Designing an antibody Fv against the small subunit of acetolactate synthase

The target is the small, regulatory subunit of acetolactate synthase isozyme II from Hahella. The site lies mainly across two helices and their neighboring loops, and the binder is a 234-residue antibody Fv.

Target sequence: MNAKPHPQTIFECKISSQPGALERVMRVVRVRGFQVEDLRLQRLPDGYEAQLTVSGSRPPETLLRQLQKLLDVKGLKALNQPTQTSTPELACA

Starting design: VH: QVQLVQSGAEVKKPGSSVKVSCKASGGTLIGSDIHWVRQAPGQGLEWMGIILPRLGITYYNQRFKGRVTITADESTSTAYMELSSLRSEDTAVYYCARENLESGETKSMDVWGQGTLVTVSS VL: DIVMTQTPLSLSVTPGQPASISCRSSQSLDDDDDDRDLHWYLQKPGQSPQLLIYEISNRFSGVPDRFSGSGSGTDFTLKISRVEAEDVGVYYCMQDNGSPITFGQGTKLEIK

Here is the predicted structure of the unmutated complex.
């Protein structure tokens, strides 16, 4: 392994059934510098219910800010809470 | 139409805390993210942090090292910024600024409060 | 932190003449595609900052068409085609590609 594993962020949302909606969500994830590790998608009468696991070295704040602006996305929840500090130094004890 | 009205100027002693309020009128906070930005006399703009009220999440500029707390009260459409352990170099004008969340709107701080001067002196 | 460097830091311009302000980021703001995380603000004397240009080149509501923005990667430019007296103030570029959000040092525009 040539690089350290990056922290993972898990989030849920509802995605509209509009053409291209899922692709727009995935593009925001990529553009903000995150890699999709897992995607679980269930069709609903009015769109999709999605759970995404993404990884990246940047704070997830930029991702979450942009996702909540998509008209295609509703009910966004973070299942592991983003860090509140801009330099999270982990205490080793 | 949306306006951000901040609390009045304050004079504080070193080591104390200040809490600045930012009230949205003509709209609500739930459709917005709220930034806090400060400006020391004769200096540029320095971003302090952001609250995402829809998600209940707050991010801070690390340079403040946990001295800043940003909160929001949705029932009063008011955001707050508290800066603790004040020092003379914290003398500045403190602004709140809104980032609109609607699709097709700007992706930047489009409405700013009038600013709150905080003076830290002994 | 992404460092935003503006040049010049001060401008003195004859009314009716053009002005140009450069902003350079320490890393690319649009490596991949459609990320347009560069914005311009104007702070007139005694006032709060106001949004001027968002996402590199979009004029905010009410901003005169003599203002234009351009650029990509690390190099961005704000242009004023014909400076007017009401344009005096300090111009800031700002990036929100990364966290923390950072501003340039500001460019003070004065009328000669």
């Amino acid at each position: 392994m040539n690089a350290k594993p990056h922290p993972q962020t898990i989030f849920e949302c509802k995605i509209s059934s509009q053409p291209g909606a899922l692709e727009r969500v995935m593009r925001v994830v990529r553009v903000r510098g995150f890699q999709v590790e897992d995607l679980r998608l269930q069709r609903l009468p009015d769109g999709y219910e999605a759970q995404l696991t993404v990884s990246g070295s940047r704070p997830p704040e930029t991702l979450l800010r942009q996702l909540q602006k998509l008209l295609d996305v509703k009910g966004l929840k973070a299942l592991n809470q983003p860090t509140q500090t801009s330099t999270p130094e982990l205490a080793c004890a | 139409q949306v306006q951000l009205v901040q609390s009045g100027a304050e004079v504080k002693k070193p080591g104390s805390s200040v809490k600045v309020s930012c009230k949205a009128s003509g709209g609500t906070l739930i459709g917005s993210d709220i930034h806090w930005v400060r400006q020391a006399p004769g200096q540029g703009l320095e971003w302090m942090g952001i609250i995402l009220p829809r998600l209940g999440i707050t991010y801070y500029n690390q340079r403040f090292k946990g001295r800043v707390t940003i909160t929001a009260d949705e029932s009063t459409s008011t955001a707050y910024m508290e800066l603790s352990s004040l020092r003379s170099e914290d003398t500045a004008v403190y602004y709140c600024a809104r980032e609109n969340l609607e699709s097709g709107e700007t992706k930047s701080m489009d409405v700013w409060g009038q600013g709150t001067l905080v003076t830290v002196s002994s | 932190d992404i460092v935003m460097t503006q040049t010049p830091l001060s401008l003195s311009v004859t009314p009716g003449q053009p002005a140009s302000i450069s902003c350079r980021s320490s890393q690319s703001l649009d490596d991949d595609d459609d990320d347009r995380d560069l914005h311009w603000y104007l702070q007139k004397p005694g006032q709060s900052p106001q949004l001027l240009i968002y996402e590199i080149s979009n004029r905010f509501s009410g901003v005169p068409d003599r203002f234009s923005g351009s650029g990509s990667g690390t190099d961005f430019t704000l242009k004023i085609s014909r400076v007017e007296a009401e344009d005096v103030g300090v111009y800031y570029c700002m990036q929100d590609n990364g966290s923390p959000i950072t501003f340039g040092q500001g460019t003070k525009l004065e009328i000669k």

Every structure and every change in binding described here is a computational prediction, with no measurement to confirm it. Residues are numbered sequentially along each chain, not by an antibody numbering scheme.

In the starting model, heavy-chain Glu99 forms salt bridges with target Arg65 and Lys69, heavy-chain Leu101 rests against target Gln68 and Lys69, and heavy-chain Asp33 hydrogen bonds to that same glutamine. In CDR-L1, light-chain Asp33 pairs with target Arg30, light-chain Asp34 with target Arg27, and light-chain Asp35 and Asp37 with target Arg32. Each variant is made from the best design so far, the current lead, which at first is the starting design.

Judged against the current lead, heavy-chain Asp33Tyr is predicted to diminish binding. The aspartate in CDR-H1 hydrogen bonds to target Gln68, whereas the tyrosine variant cannot be placed reliably on the target. A large ring may not fit where a short polar group sits, but without a dependable structure that is only an inference. The aspartate stays.

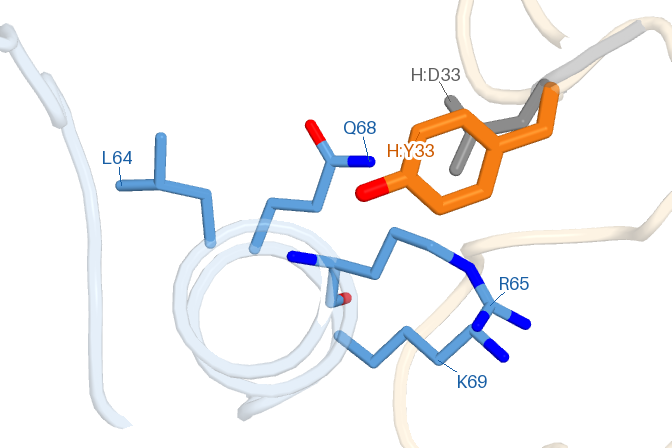
Heavy-chain Asp33Tyr laid onto the earlier design's pose, with the old side chain gray, the new one orange, and target Leu64, Arg65, Gln68 and Lys69 blue. In every panel, a dashed line is a polar contact in that particular model; the text follows the consensus of the predictions, so the two can differ.

Let's talk about light-chain Asp96Tyr. It hurts predicted binding. This CDR-L3 aspartate forms a salt bridge with target Arg65, and with tyrosine in its place the model finds no convincing arrangement of the complex. Tyrosine both removes the negative charge and adds bulk, so either could be responsible. The edit is dropped.

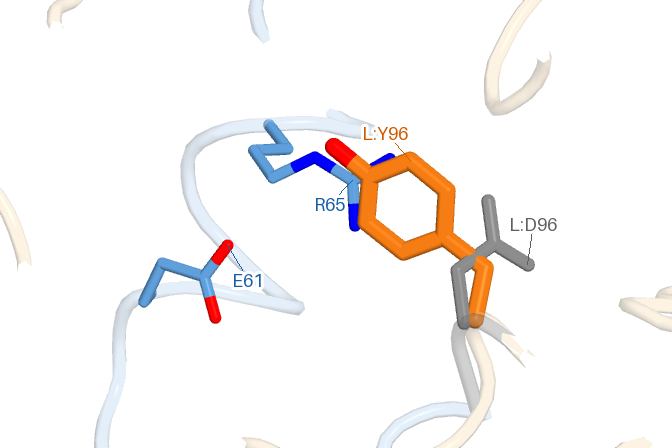
Light-chain Asp96Tyr laid onto the earlier design's pose, beside target Glu61 and Arg65.

Think of heavy-chain Arg54Ser as a downgrade to computed binding. The arginine, in CDR-H2, only grazes target Gln68, yet the serine variant has no trustworthy binding geometry. So faint a contact does not explain the loss, and the current lead keeps its arginine.

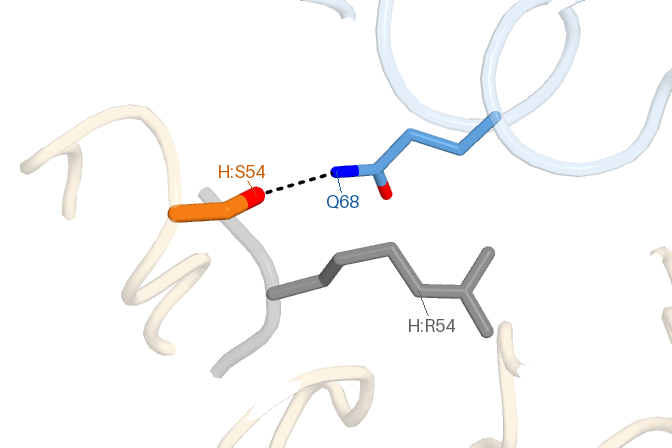
Heavy-chain Arg54Ser, shown with target Gln68.

If light-chain Asp37Ser is tested, it is predicted to come out about level with the current lead. Serine cannot keep the salt bridge that this CDR-L1 aspartate makes with target Arg32. Nearby light-chain Asp35 pairs with the same arginine and might cover for it, though the variant's placement is too uncertain to tell. With no gain, the edit is left behind.

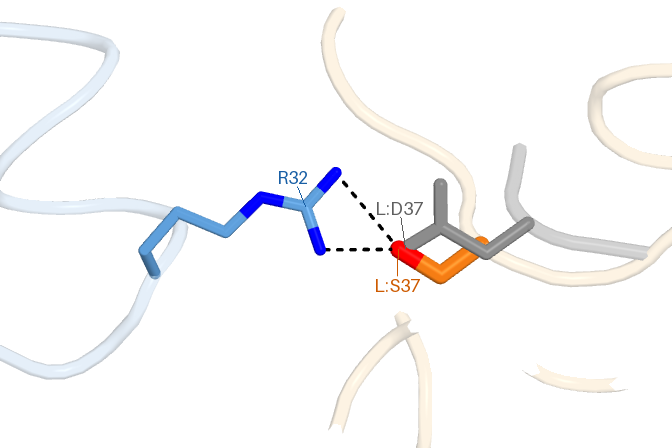
Light-chain Asp37Ser, shown with target Arg32.

Compared with the current lead, heavy-chain Asp33Asn confers improved binding in the prediction. Both side chains hydrogen bond to target Gln68, so the contact alone does not explain the gain. Asparagine is nearly the same size as aspartate, but it is neutral and can donate as well as accept hydrogen bonds, which may suit a glutamine partner better. Together with the tyrosine result, this suggests a place for a compact amide. The variant becomes the current lead.

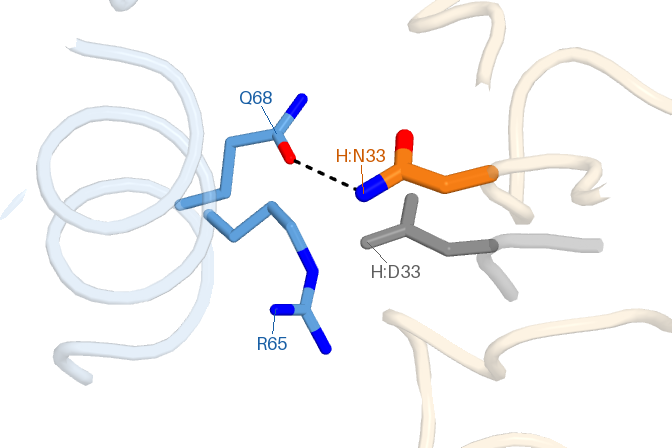
Heavy-chain Asp33Asn, shown with target Arg65 and Gln68.

Now consider heavy-chain Leu52Phe. It hurts modelled binding. The CDR-H2 leucine lightly brushes target Leu64 and Gln68, while phenylalanine presses against both and reaches target Glu61 and Arg65 too. More contact is not necessarily better contact: the ring may crowd the helix, or shield charged groups from water without offering them a polar partner. Leucine is retained.

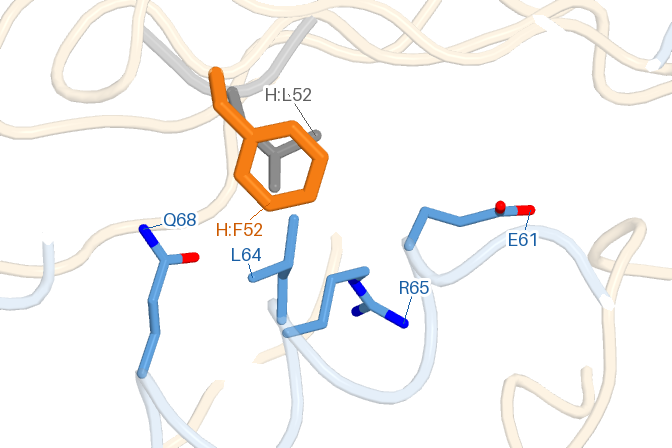
Heavy-chain Leu52Phe, shown with target Glu61, Leu64, Arg65 and Gln68.

Think of heavy-chain Thr106Asn as an upgrade to predicted binding. Threonine at this CDR-H3 position hardly reaches target Lys69, but asparagine hydrogen bonds to it, plausibly because its oxygen sits farther from the backbone and can meet the lysine's ammonium group. Elsewhere, light-chain Asn97 gains a hydrogen bond to target Arg58 and light-chain Asp32 loses a salt bridge with target Arg27, so the effect may not be purely local. The edit is carried forward alongside heavy-chain Asn33.

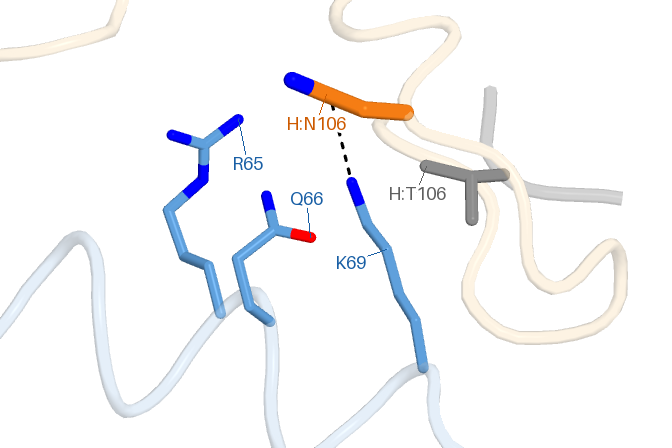
Heavy-chain Thr106Asn, shown with target Arg65, Gln66 and Lys69.

If light-chain Asp31Leu is tested, it is expected to come out ahead of the current lead. The CDR-L1 aspartate only skims target Val31, whereas leucine nestles against target Val31 and Arg32. A valine and the hydrocarbon stem of an arginine offer a nonpolar surface, which probably suits leucine better than a carboxylate. Light-chain Asp33 also picks up a salt bridge with target Arg27. The leucine joins the current lead.

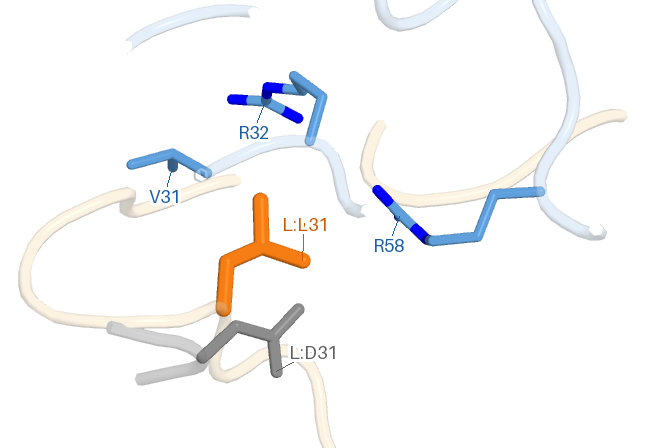
Light-chain Asp31Leu, shown with target Val31, Arg32 and Arg58.

Judged against the current lead, heavy-chain Leu101Arg confers greatly diminished binding in the model. The CDR-H3 leucine lies against target Gln68, and the arginine variant settles into no credible pose. A likely reason is that the edit gives up nonpolar packing while bringing a positive charge near target Lys69. It is discarded.

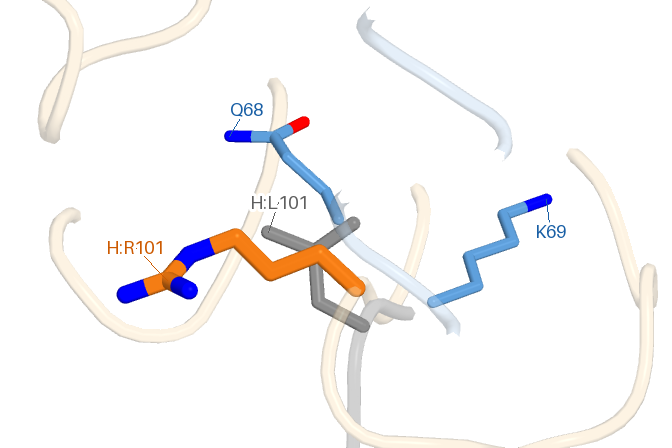
Heavy-chain Leu101Arg, shown with target Gln68 and Lys69.

Let's talk about light-chain Gly98Asp. It helps predicted binding. Glycine in CDR-L3 has only glancing contact with target Pro59 and Thr62, while aspartate lies against target Arg58 and forms a salt bridge with it. Giving that arginine a charged partner is the simplest explanation, although the binder also shifts and heavy-chain Ile50 gains contact with target Glu61. This variant takes over as the current lead.

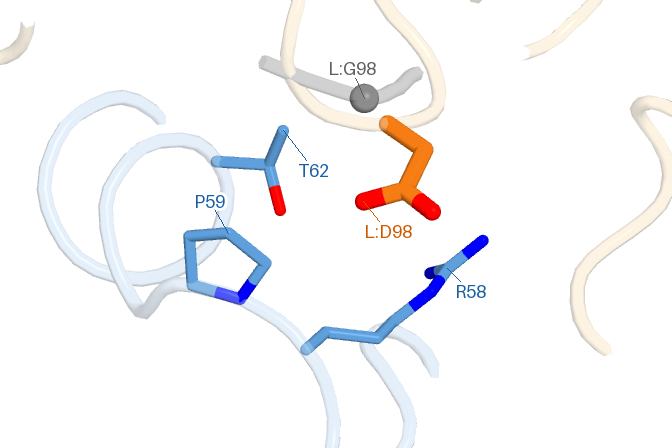
Light-chain Gly98Asp, shown with target Arg58, Pro59 and Thr62.

Regard heavy-chain Asn106Ser as a downgrade to modelled binding. The asparagine's hydrogen bond to target Lys69 disappears, and serine makes no lasting contact with the target. Like the original threonine, it is probably too short. As the pose moves, light-chain Asp32 comes against target Arg27, but packing is lost between heavy-chain Glu99 and target Arg65, and between light-chain Leu31 and target Arg32. Asparagine stays.

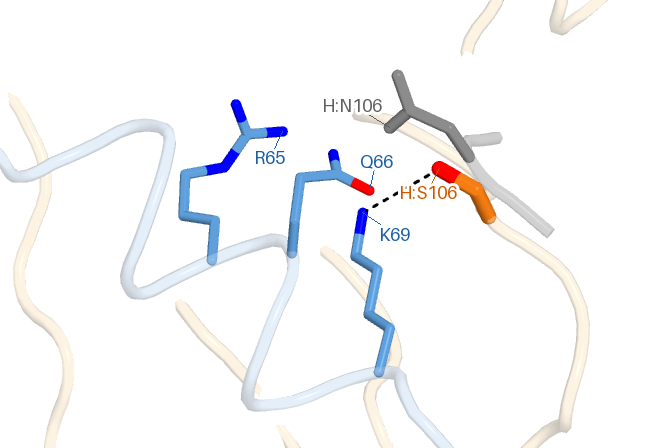
Heavy-chain Asn106Ser, shown with target Arg65, Gln66 and Lys69.

If light-chain Asp32Glu is tested, the prediction puts it roughly level with the current lead. The CDR-L1 aspartate has a salt bridge with target Arg30. The longer glutamate keeps it, adds one with target Arg27 and leans on target Val31, while heavy-chain Leu55 gains contact with target Lys77. The cost of ordering a more flexible side chain may cancel these additions. The edit is not kept.

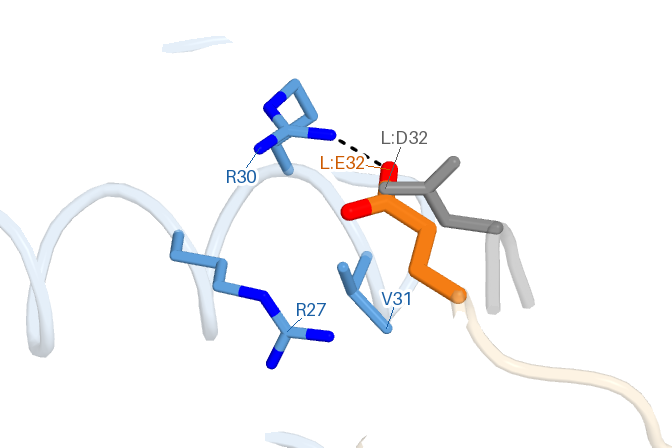
Light-chain Asp32Glu, shown with target Arg27, Arg30 and Val31.

Set against the current lead, heavy-chain Asn106Phe is computed to weaken binding. The ring rests on target Lys69 but cannot replace the asparagine's hydrogen bond. The binder repositions, gaining salt bridges from light-chain Asp35 to target Arg32 and from light-chain Glu55 to target Lys69. However, heavy-chain Ile50 and Glu99 stop packing against target Arg65, and the glutamate also loses its packing with target Lys69. Taken with threonine and serine, this suggests that the position needs both reach and a hydrogen bond acceptor. The current lead is unchanged.

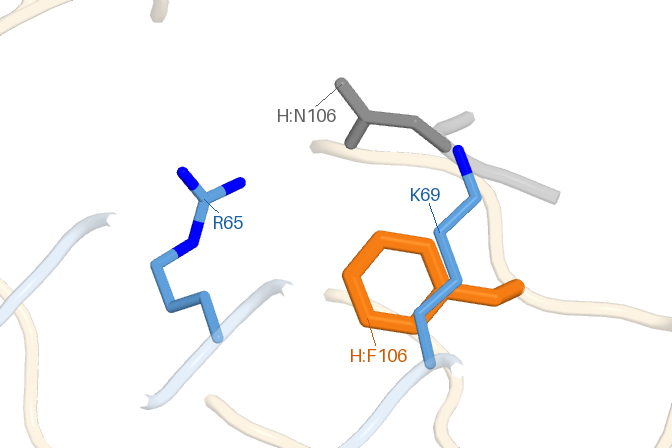
Heavy-chain Asn106Phe, with the old binder laid onto the new pose, beside target Arg65 and Lys69.

Now take light-chain Leu31Trp. It hurts computed binding. Leucine sits against target Val31 and Arg32, while tryptophan keeps the valine but trades the arginine for target Gly33 and Arg58. The pose changes, with light-chain Asp34 meeting target Arg27 and light-chain Asp35 forming a salt bridge with target Arg32. Since leucine outperforms both aspartate and tryptophan, the spot seems to favor a nonpolar side chain of moderate size. Leucine remains.

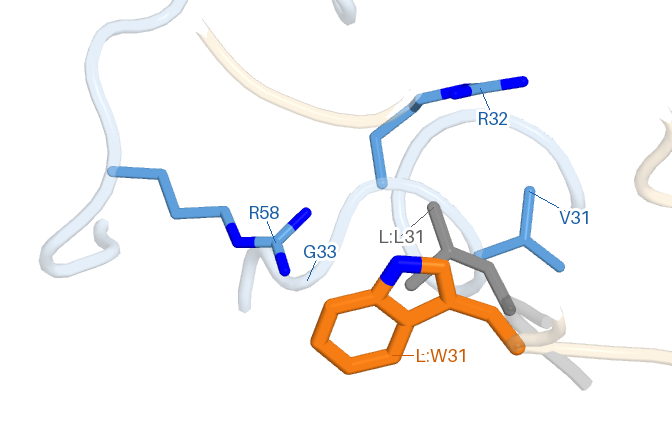
Light-chain Leu31Trp, shown with target Val31, Arg32, Gly33 and Arg58.

Think of heavy-chain Lys107Trp as an essentially neutral edit for predicted binding. The CDR-H3 lysine makes only marginal contact with target Lys69. With tryptophan there is a backbone hydrogen bond to that residue, and heavy-chain Tyr59 gains contact with target Gln84. The ring itself finds no packing partner on the target, which may be why little changes. The edit is not adopted.

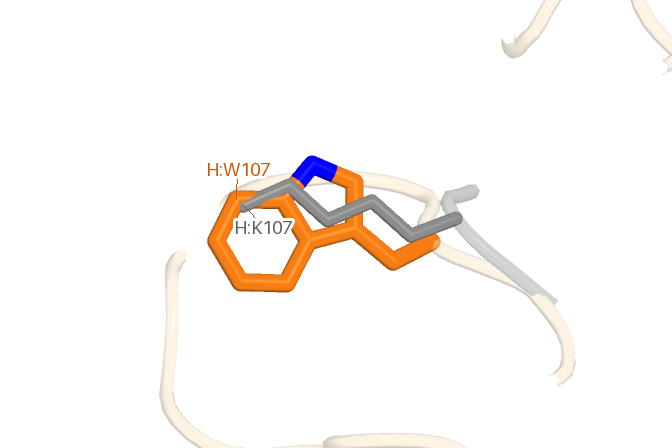
Heavy-chain Lys107Trp, with no target residue close enough to be drawn.

The best design overall carries heavy-chain Asp33Asn and Thr106Asn with light-chain Asp31Leu and Gly98Asp. It is predicted to bind far better than the starting design, and its interface is modelled with confidence.

Final design: VH: QVQLVQSGAEVKKPGSSVKVSCKASGGTLIGSNIHWVRQAPGQGLEWMGIILPRLGITYYNQRFKGRVTITADESTSTAYMELSSLRSEDTAVYYCARENLESGENKSMDVWGQGTLVTVSS VL: DIVMTQTPLSLSVTPGQPASISCRSSQSLDLDDDDRDLHWYLQKPGQSPQLLIYEISNRFSGVPDRFSGSGSGTDFTLKISRVEAEDVGVYYCMQDNDSPITFGQGTKLEIK

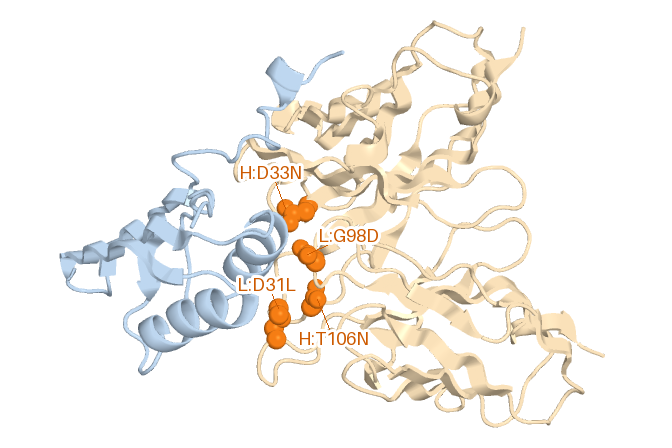
The whole final complex, with the target pale blue, the binder pale orange, and the side chains that differ from the start as orange spheres.

For this target, the predictions favor acidic side chains placed where they can meet its basic residues. Heavy-chain Glu99 pairs with target Arg65 and Lys69, light-chain Asp96 with target Arg65, and light-chain Asp98 with target Arg58. Light-chain Asp32, Asp33 and Asp37 meet target Arg30, Arg27 and Arg32 respectively. That region looks more forgiving, tolerating glutamate at light-chain position 32 and, less certainly, serine at 37.

The predictions also favor asparagine at heavy-chain positions 33 and 106, hydrogen bonding to target Gln68 and Lys69, and leucine at light-chain position 31 and heavy-chain position 101 for nonpolar packing. Heavy-chain Ile50, Leu55 and Tyr59 supply further packing, though no variant probes them.

What the predictions disfavor is a bulky aromatic at heavy-chain positions 33, 52 or 106 or light-chain positions 31 or 96, serine at heavy-chain positions 54 or 106, and above all arginine at heavy-chain position 101, next to target Lys69.